# Side-chain swaps in an antibody against a bacterial helix-turn-helix transcriptional regulator

Target, a bacterial helix-turn-helix transcriptional regulator: MPDLSGPFSATCPTRVLLDQLADKWSVLILLALGGGPVRFNALRRRIEGISQKMLGHTLRRLEENGLVSRHVYPTVPVTVEYAATPLGTSLVPIVDALRHWAIAHIAEVGAARARFAVRD

Starting antibody Fv, numbered sequentially along each chain: VH: EVQLVQSGAEVKKPGESLKISCKGSGYTFTSYRLGWVRQMPGKGLEWMGDIHLQNSNTYYSEKFKVQVTISADKSISTAYLQWSSLKASDTAMYYCARPNWFTDGDSNYWGQGTLVTVSS VL: DIVMTQTPLSLSVTPGQPASISCRSSQSLDQIFFKGNLHWYLQKPGQSPQLLIYEVSLRAEGVPDRFSGSGSGTDFTLKISRVEAEDVGVYYCMQRLLRPLTFGQGTKVEIK

Computed backbone of the complex, before any changes:
Amino acid sequence: MPDLSGPFSATCPTRVLLDQLADKWSVLILLALGGGPVRFNALRRRIEGISQKMLGHTLRRLEENGLVSRHVYPTVPVTVEYAATPLGTSLVPIVDALRHWAIAHIAEVGAARARFAVRD
Amino acid sequence: EVQLVQSGAEVKKPGESLKISCKGSGYTFTSYRLGWVRQMPGKGLEWMGDIHLQNSNTYYSEKFKVQVTISADKSISTAYLQWSSLKASDTAMYYCARPNWFTDGDSNYWGQGTLVTVSS
Amino acid sequence: DIVMTQTPLSLSVTPGQPASISCRSSQSLDQIFFKGNLHWYLQKPGQSPQLLIYEVSLRAEGVPDRFSGSGSGTDFTLKISRVEAEDVGVYYCMQRLLRPLTFGQGTKVEIK
């Protein structure tokens, strides 16, 4: 098994996760999966503005990083659900705290943005 | 078939402890959050808190945070709501639910309710 | 906390007549790229609550098409085009944008 405890620059393994979390679609998808499995079209409906291409791409990246899993059920028609893995589920409270902070402070951030735009 | 079966009605005196249960079947228990809702006699519905069964991540309404403990035993697919010292004002119907609060919209299951009566 | 305010708190309706229930939130439910943060539940006498309308306007399985939901932002409405005896109970709106999850006070619908 790879030894992730060795000396690291602030780059390879940590950066992959931080890059994932810096993507707003990844955060929103993890939040939407925080209560249980969800179908693709339900995720698309739940997350305003996400394209089918972007949702599929982001889900694939989350799956590659072990945060999300894809489940196929033999129904007619076939049912496909996405779920947070145990690792992804452990991350959800952190991203949920970020969401709560964002909602609580968005008015202040908006005011700051407006002041900055007037300077230019 | 998804089912949530709650423990039976309880009659208690003030100051006594109590632990009521909610057993889930027909689904992967650890993949979902499960919530508790209080309904005082003749009153509306109040969210008390919820727990993710994979990792016991728990959120409480501030109103209930000090008064109850939400827990689970995933080995027997069971969630619990418990009081260390009951008050007469705890007299209510208590529901567990696997709700659509955090998941796909039409997936919603409720237990049958546990009536708790606290009187001298 | 997001306060959910229902009006009216009680409705007495002649069978076959329409009914309308308003639900207002203390802040917009359309924040942070998420939609569909408003659900409606019906609690029939002696029963557990049951999902009626999810994500503002989508009917849950088995719900007749005489029920419809609409709205956005802070203002939401549940309509029953023709009230039937089986529609008696207490209707609750609920927001899922932020914890604590909050319900409206409930609207009791009865037949006169």

All structures and binding effects here are computed predictions, and none has been measured.

1. Problem: Is binding lost with light-chain F33G/L97V? Solution: Yes, predicted binding declines, and the starting design remains the baseline. There, light-chain F33 rests on target L28 and shares a backbone hydrogen bond with E48, while light-chain L97 touches target I103 and hydrogen-bonds through its backbone to target R99. Both swaps remove hydrophobic surface, but the mutant cannot be placed reliably on the target, so the cause is uncertain.

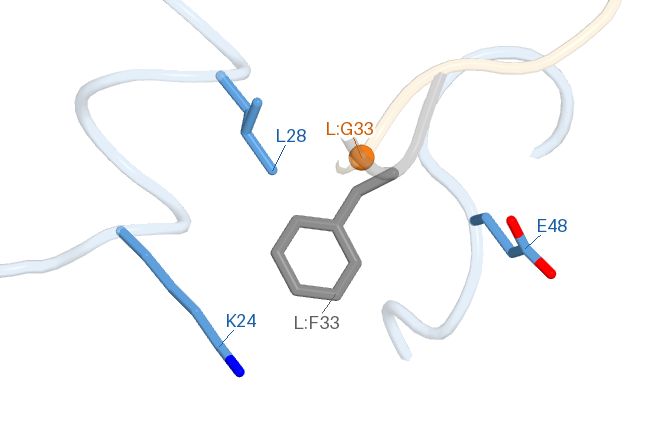
Light-chain F33G near target K24, L28 and E48, with the old side chain gray, the new one orange and target residues blue. In every panel, a dashed line is a polar contact in that particular model; the text counts only contacts that most of the models share.

2. Problem: Does heavy-chain R33Y with light-chain K35Q bring about stronger binding than the baseline? Solution: No, modelled binding weakens sharply. In the baseline, heavy-chain R33 lies against target G34 and G35, bonding backbone to backbone with G35. Light-chain K35 makes backbone hydrogen bonds to target R46 and touches E48. Replacing both positive side chains might disturb these loops, though no dependable structure shows it.

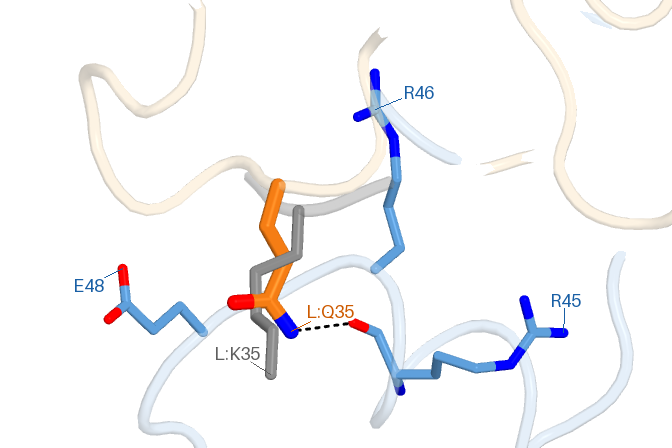
Light-chain K35Q with target R45, R46 and E48.

3. Problem: Should I prioritize light-chain I32F when choosing which binders to make? Solution: Yes, predicted binding rises, and this mutant becomes the baseline. Isoleucine has no consistent contact from this CDR-L1 position, whereas phenylalanine reaches target L28, L31, R99, A102 and I103. The larger ring probably covers a mostly hydrophobic helical surface that isoleucine leaves open.

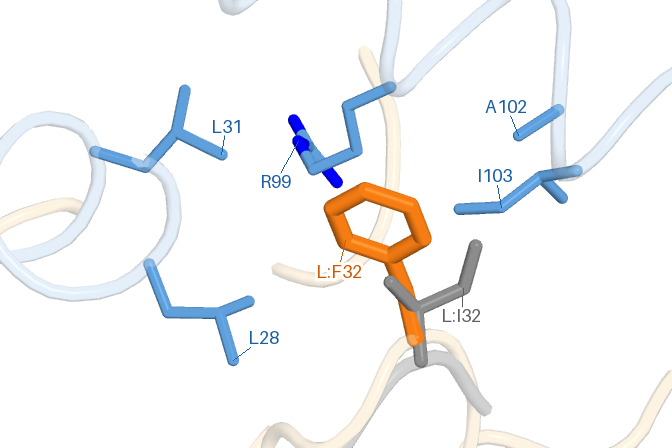
Light-chain I32F with target L28, L31, R99, A102 and I103.

4. Problem: Is heavy-chain N57Q with light-chain R99Y a gain-of-affinity pair? Solution: No, it reduces computed affinity. Heavy-chain position 57 touches target P93 with either amide. Light-chain R99, in CDR-L3, gives up its salt bridge to target D96, and the tyrosine leans on target H100 instead. Losing the charge pair may outweigh the contacts gained elsewhere, though neither swap is tested alone.

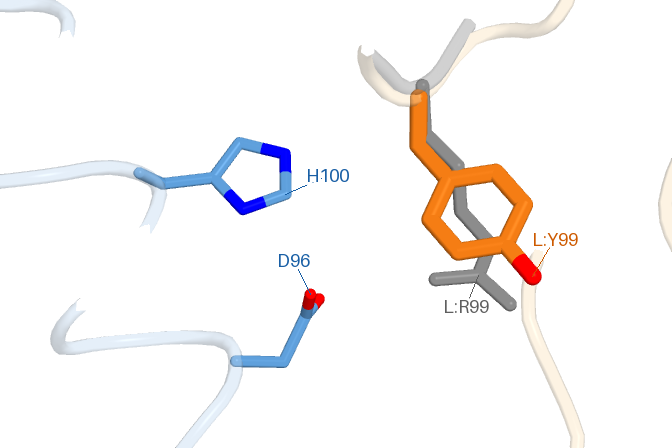
Light-chain R99Y with target D96 and H100.

5. Problem: Is binding lost with light-chain F33G alone? Solution: No, it is predicted to be roughly preserved, and the baseline stands. Glycine gives up the ring's contacts with target K24 and L28 but keeps the backbone hydrogen bond to E48, and neighbouring light-chain F32 gains target V27. With F32 present, the side chain at position 33 appears dispensable.

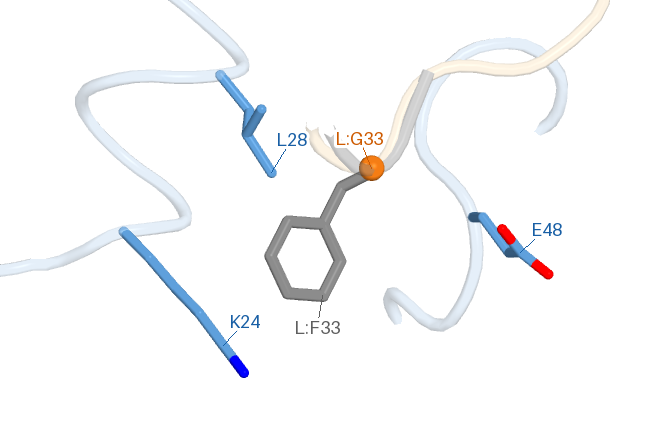
Light-chain F33G with target K24, L28 and E48.

6. Problem: Does light-chain Q27R/L98R bind more strongly than the baseline? Solution: No, expected binding is far weaker. In the baseline, light-chain Q27 only grazes target I103, but light-chain L98 sits against target H100 and I103. A charged arginine plausibly suits that patch much less than leucine does. The mutant has no trustworthy bound model, however, and the two swaps cannot be separated.

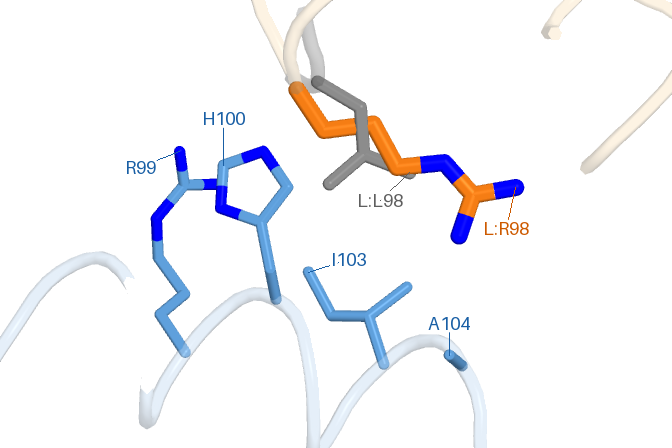
Light-chain L98R, laid onto the earlier design's pose, with target R99, H100, I103 and A104.

7. Problem: Should I prioritize heavy-chain G105Y with light-chain Q27V? Solution: There is no particular reason to, as predicted binding is about unchanged, and neither swap is kept. Heavy-chain position 105, in CDR-H3, makes no lasting contact as glycine or tyrosine, and light-chain position 27 loses only a marginal touch on target I103. Both seem to lie outside the working interface.

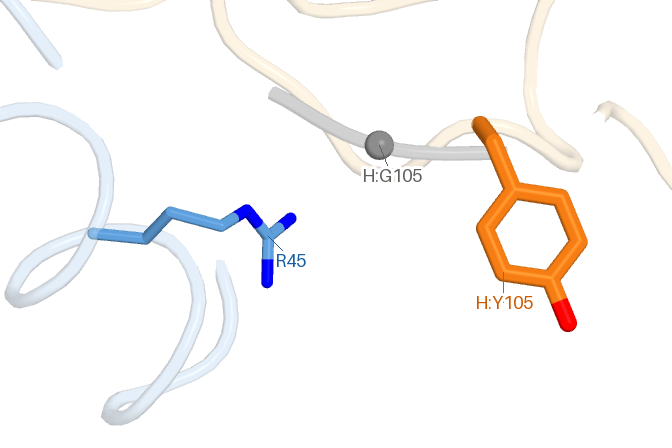
Heavy-chain G105Y with target R45.

8. Problem: Does heavy-chain T103I with light-chain R99K give a gain of affinity? Solution: No, modelled affinity falls. Heavy-chain T103 touches target G35, G36 and V38, while isoleucine keeps only G35. Light-chain K99 makes a backbone hydrogen bond to target H100 but, despite its positive charge, no salt bridge to target D96. Mutant 4 loses the same bridge, which suggests that arginine's reach matters, although both mutants carry a second swap.

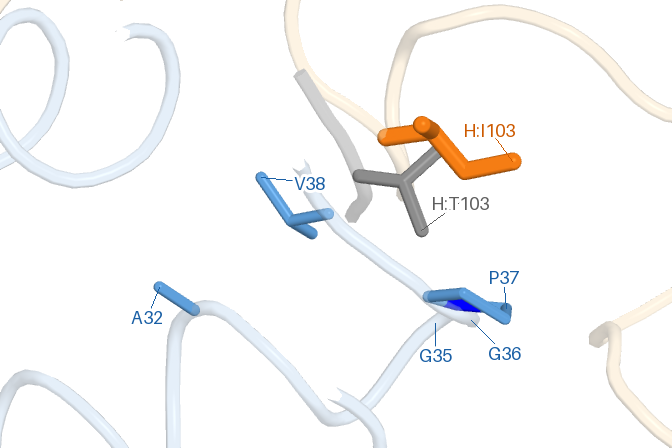
Heavy-chain T103I with target A32, G35, G36, P37 and V38.

9. Problem: Is binding lost with light-chain R96D? Solution: Yes, computed binding declines, so the baseline stays. Light-chain R96, in CDR-L3, lies against target R46, putting two positive charges close together. Aspartate turns this into a salt bridge, and light-chain E55 also gains contact with target R46. These changes look favourable, so the contacts do not explain the decline.

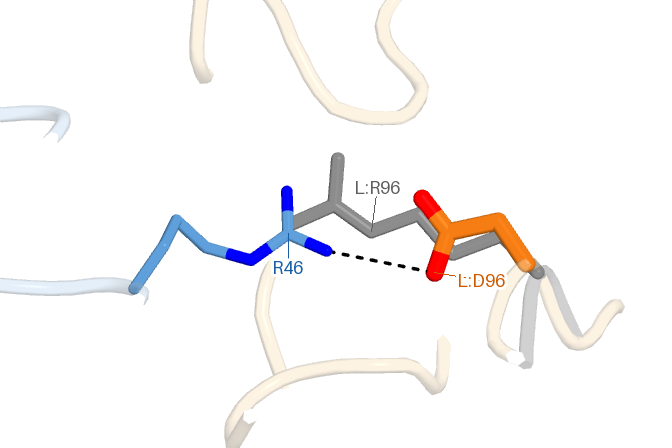
Light-chain R96D with target R46.

10. Problem: Does light-chain F33G/R96D bring about stronger binding than the baseline? Solution: Yes, stronger binding is predicted, and both swaps carry forward. The glycine keeps its backbone bond to target E48, and the aspartate pairs with target R46. CDR-H3 contacts also shift: heavy-chain F102 gains target A32, V38 and R46, while heavy-chain T103 leaves target G35 and G36. Separately, one swap is neutral and the other harmful, so the gain needs both. Perhaps glycine lets the loops settle around the new salt bridge.

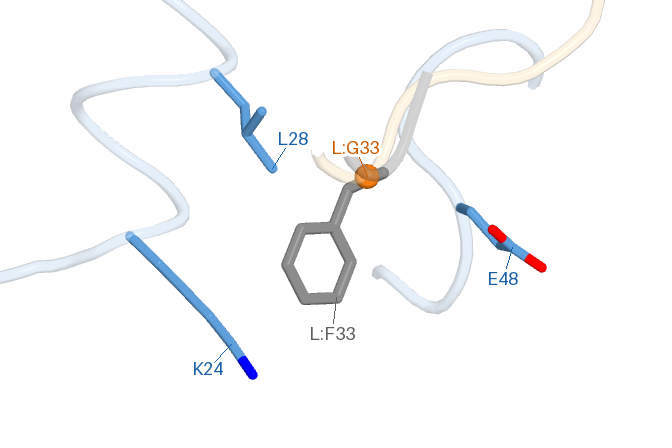
Light-chain F33G with target K24, L28 and E48.

11. Problem: Should I put heavy-chain D104E among the first binders to make? Solution: There is no particular reason to, since expected binding stays about level, and the baseline keeps aspartate. That CDR-H3 residue forms salt bridges with target R39 and R45, whereas glutamate retains only the one with R39. Either acid seems acceptable here, and the bridge to R45 may add little.

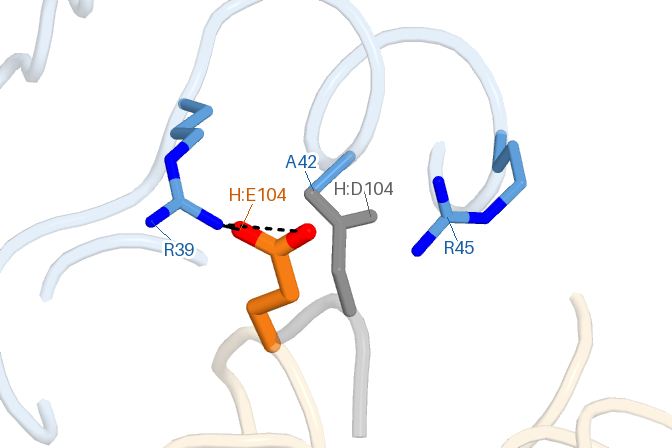
Heavy-chain D104E with target R39, A42 and R45.

12. Problem: Is light-chain Q31M/L98G a gain-of-affinity pair? Solution: No, it greatly reduces predicted affinity. Light-chain position 31 shifts from target I103 to I106. Glycine at light-chain 98 loses target H100 and hardly reaches I103, and light-chain F32 loses I103 as well. Uncovering this hydrophobic target residue is a likely cause, and either swap may contribute.

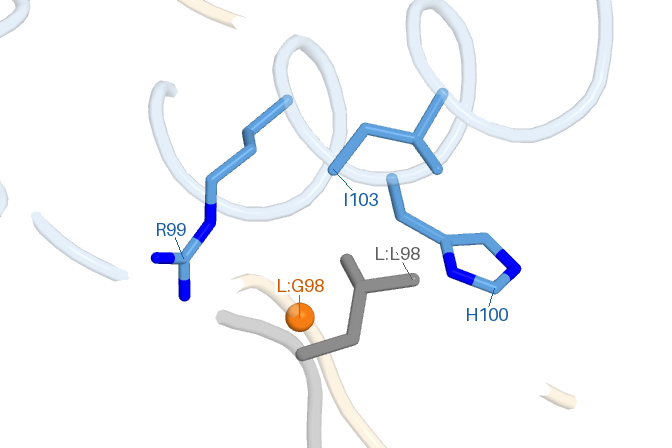
Light-chain L98G with target R99, H100 and I103.

13. Problem: Is binding lost with heavy-chain R33H/F102E? Solution: Yes, modelled binding declines. The histidine hydrogen-bonds to the backbone of target G34 but lacks arginine's backbone bond to G35. The glutamate bonds to target G35 through its own backbone, giving up phenylalanine's contacts with target A32, V38 and R46. The salt bridge from light-chain D96 to target R46 also disappears. The new hydrogen bonds apparently cannot repay these losses.

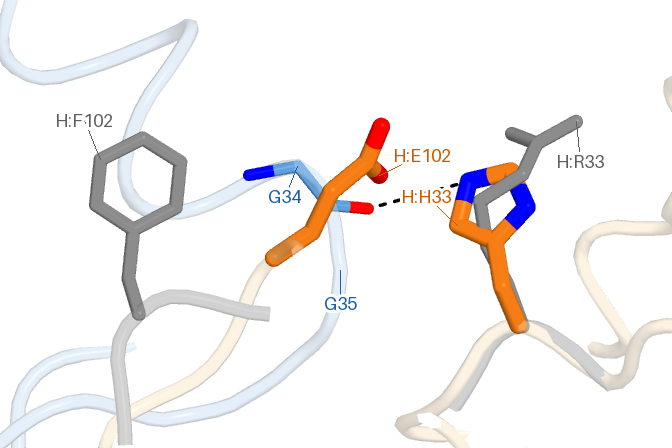
Heavy-chain R33H/F102E with target G34 and G35, the old binder laid onto the new pose.

14. Problem: Does heavy-chain Q54F with light-chain G33F strengthen binding over the baseline? Solution: No, predicted binding weakens greatly. In the baseline, heavy-chain Q54 touches target P86 and light-chain G33 bonds to the backbone of target E48, while the mutant's placement is too uncertain to read. Restoring phenylalanine recreates the light chain of mutant 9, which probably accounts for some of the loss. The share due to Q54F is unknown.

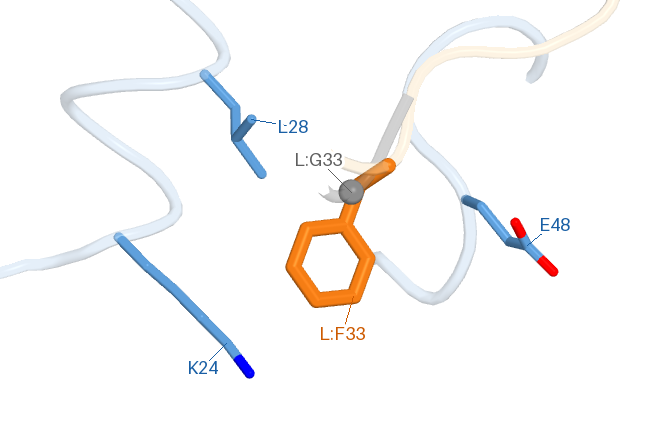
Light-chain G33F with target K24, L28 and E48.

15. Problem: Should I prioritize heavy-chain Q54E/T103G? Solution: Yes, computed binding rises, and this mutant becomes the baseline. Heavy-chain position 54, in CDR-H2, stays against target P86. The backbone hydrogen bond from heavy-chain 103 moves from target R45 to R46, and heavy-chain F102 trades target V38 for R99. Heavy-chain D104 loses its bridge to target R45 and nears the like-charged E81. Glycine may let CDR-H3 seat better despite those costs, but neither swap can be credited alone.

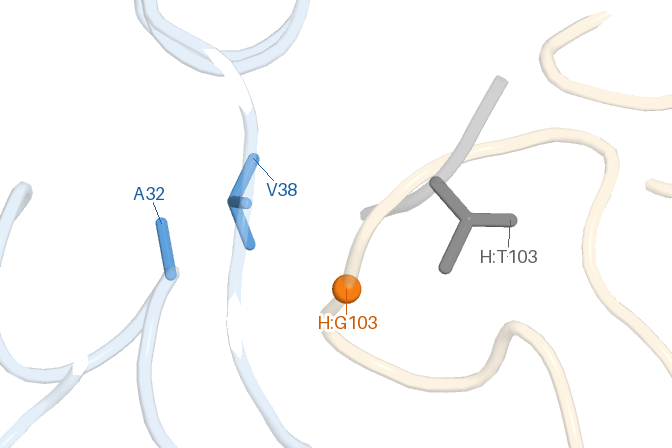
Heavy-chain T103G with target A32 and V38, the old binder laid onto the new pose.

16. Problem: Does heavy-chain E54Q with light-chain L98Q give a gain of affinity? Solution: No, predicted affinity drops steeply, and the baseline stands. Heavy-chain Q54 only brushes target P86, and light-chain Q98 scarcely meets target H100 and I103. Heavy-chain S31 also loses target P37, and heavy-chain R33 and Y59 lose hydrogen bonds to target G35 and D96, respectively. A polar amide may be a poor substitute for leucine, consistent with mutants 6 and 12, although E54Q could contribute.

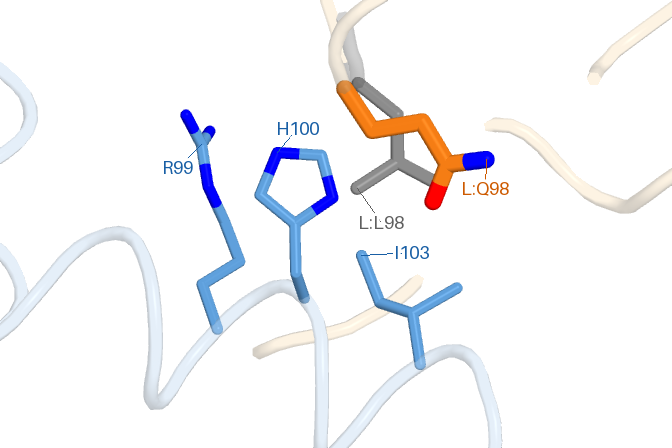
Light-chain L98Q with target R99, H100 and I103.

The best design overall is mutant 15, which is predicted to bind far better than the start. It carries heavy-chain Q54E/T103G and light-chain I32F/F33G/R96D.

Its sequence: VH: EVQLVQSGAEVKKPGESLKISCKGSGYTFTSYRLGWVRQMPGKGLEWMGDIHLENSNTYYSEKFKVQVTISADKSISTAYLQWSSLKASDTAMYYCARPNWFGDGDSNYWGQGTLVTVSS VL: DIVMTQTPLSLSVTPGQPASISCRSSQSLDQFGFKGNLHWYLQKPGQSPQLLIYEVSLRAEGVPDRFSGSGSGTDFTLKISRVEAEDVGVYYCMQDLLRPLTFGQGTKVEIK

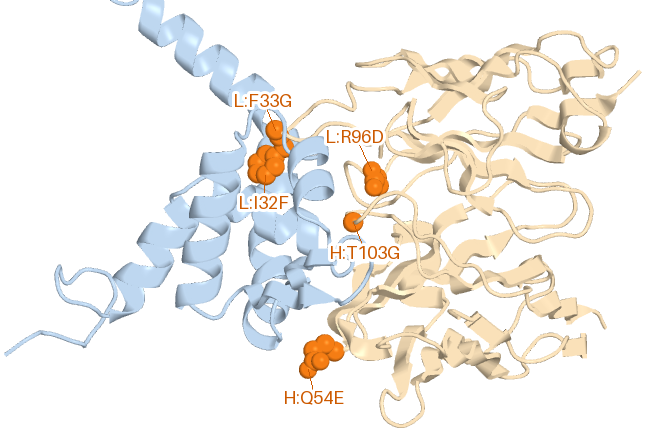
The whole final complex, with the target pale blue, the binder pale orange and side chains that differ from the start as orange spheres.

For this target, the predictions favour hydrophobic cover over the helical surface around L28, L31, H100 and I103. Light-chain F32, F34 and L98 supply it. The aromatic ring at light-chain 32 has the most direct support, from a single swap. Every mutant that makes light-chain 98 charged, polar or tiny fares far worse, though each includes another swap.

At the target's basic patch, the predictions favour acids accompanied by flexible loops. Light-chain D96 pairs with target R46 but helps only alongside light-chain G33. Light-chain E55 meets target R45, and either acid at heavy-chain 104 meets target R39. Heavy-chain E54 and G103 are favoured as a pair.

On the weaker evidence of double swaps, the predictions also favour keeping light-chain R99 for target D96, light-chain K35 along target R46 and E48, heavy-chain R33 against target G34 and G35, and a ring at heavy-chain 102. They argue against uncovering target I103, and against assuming that a new salt bridge will help regardless of the loops around it.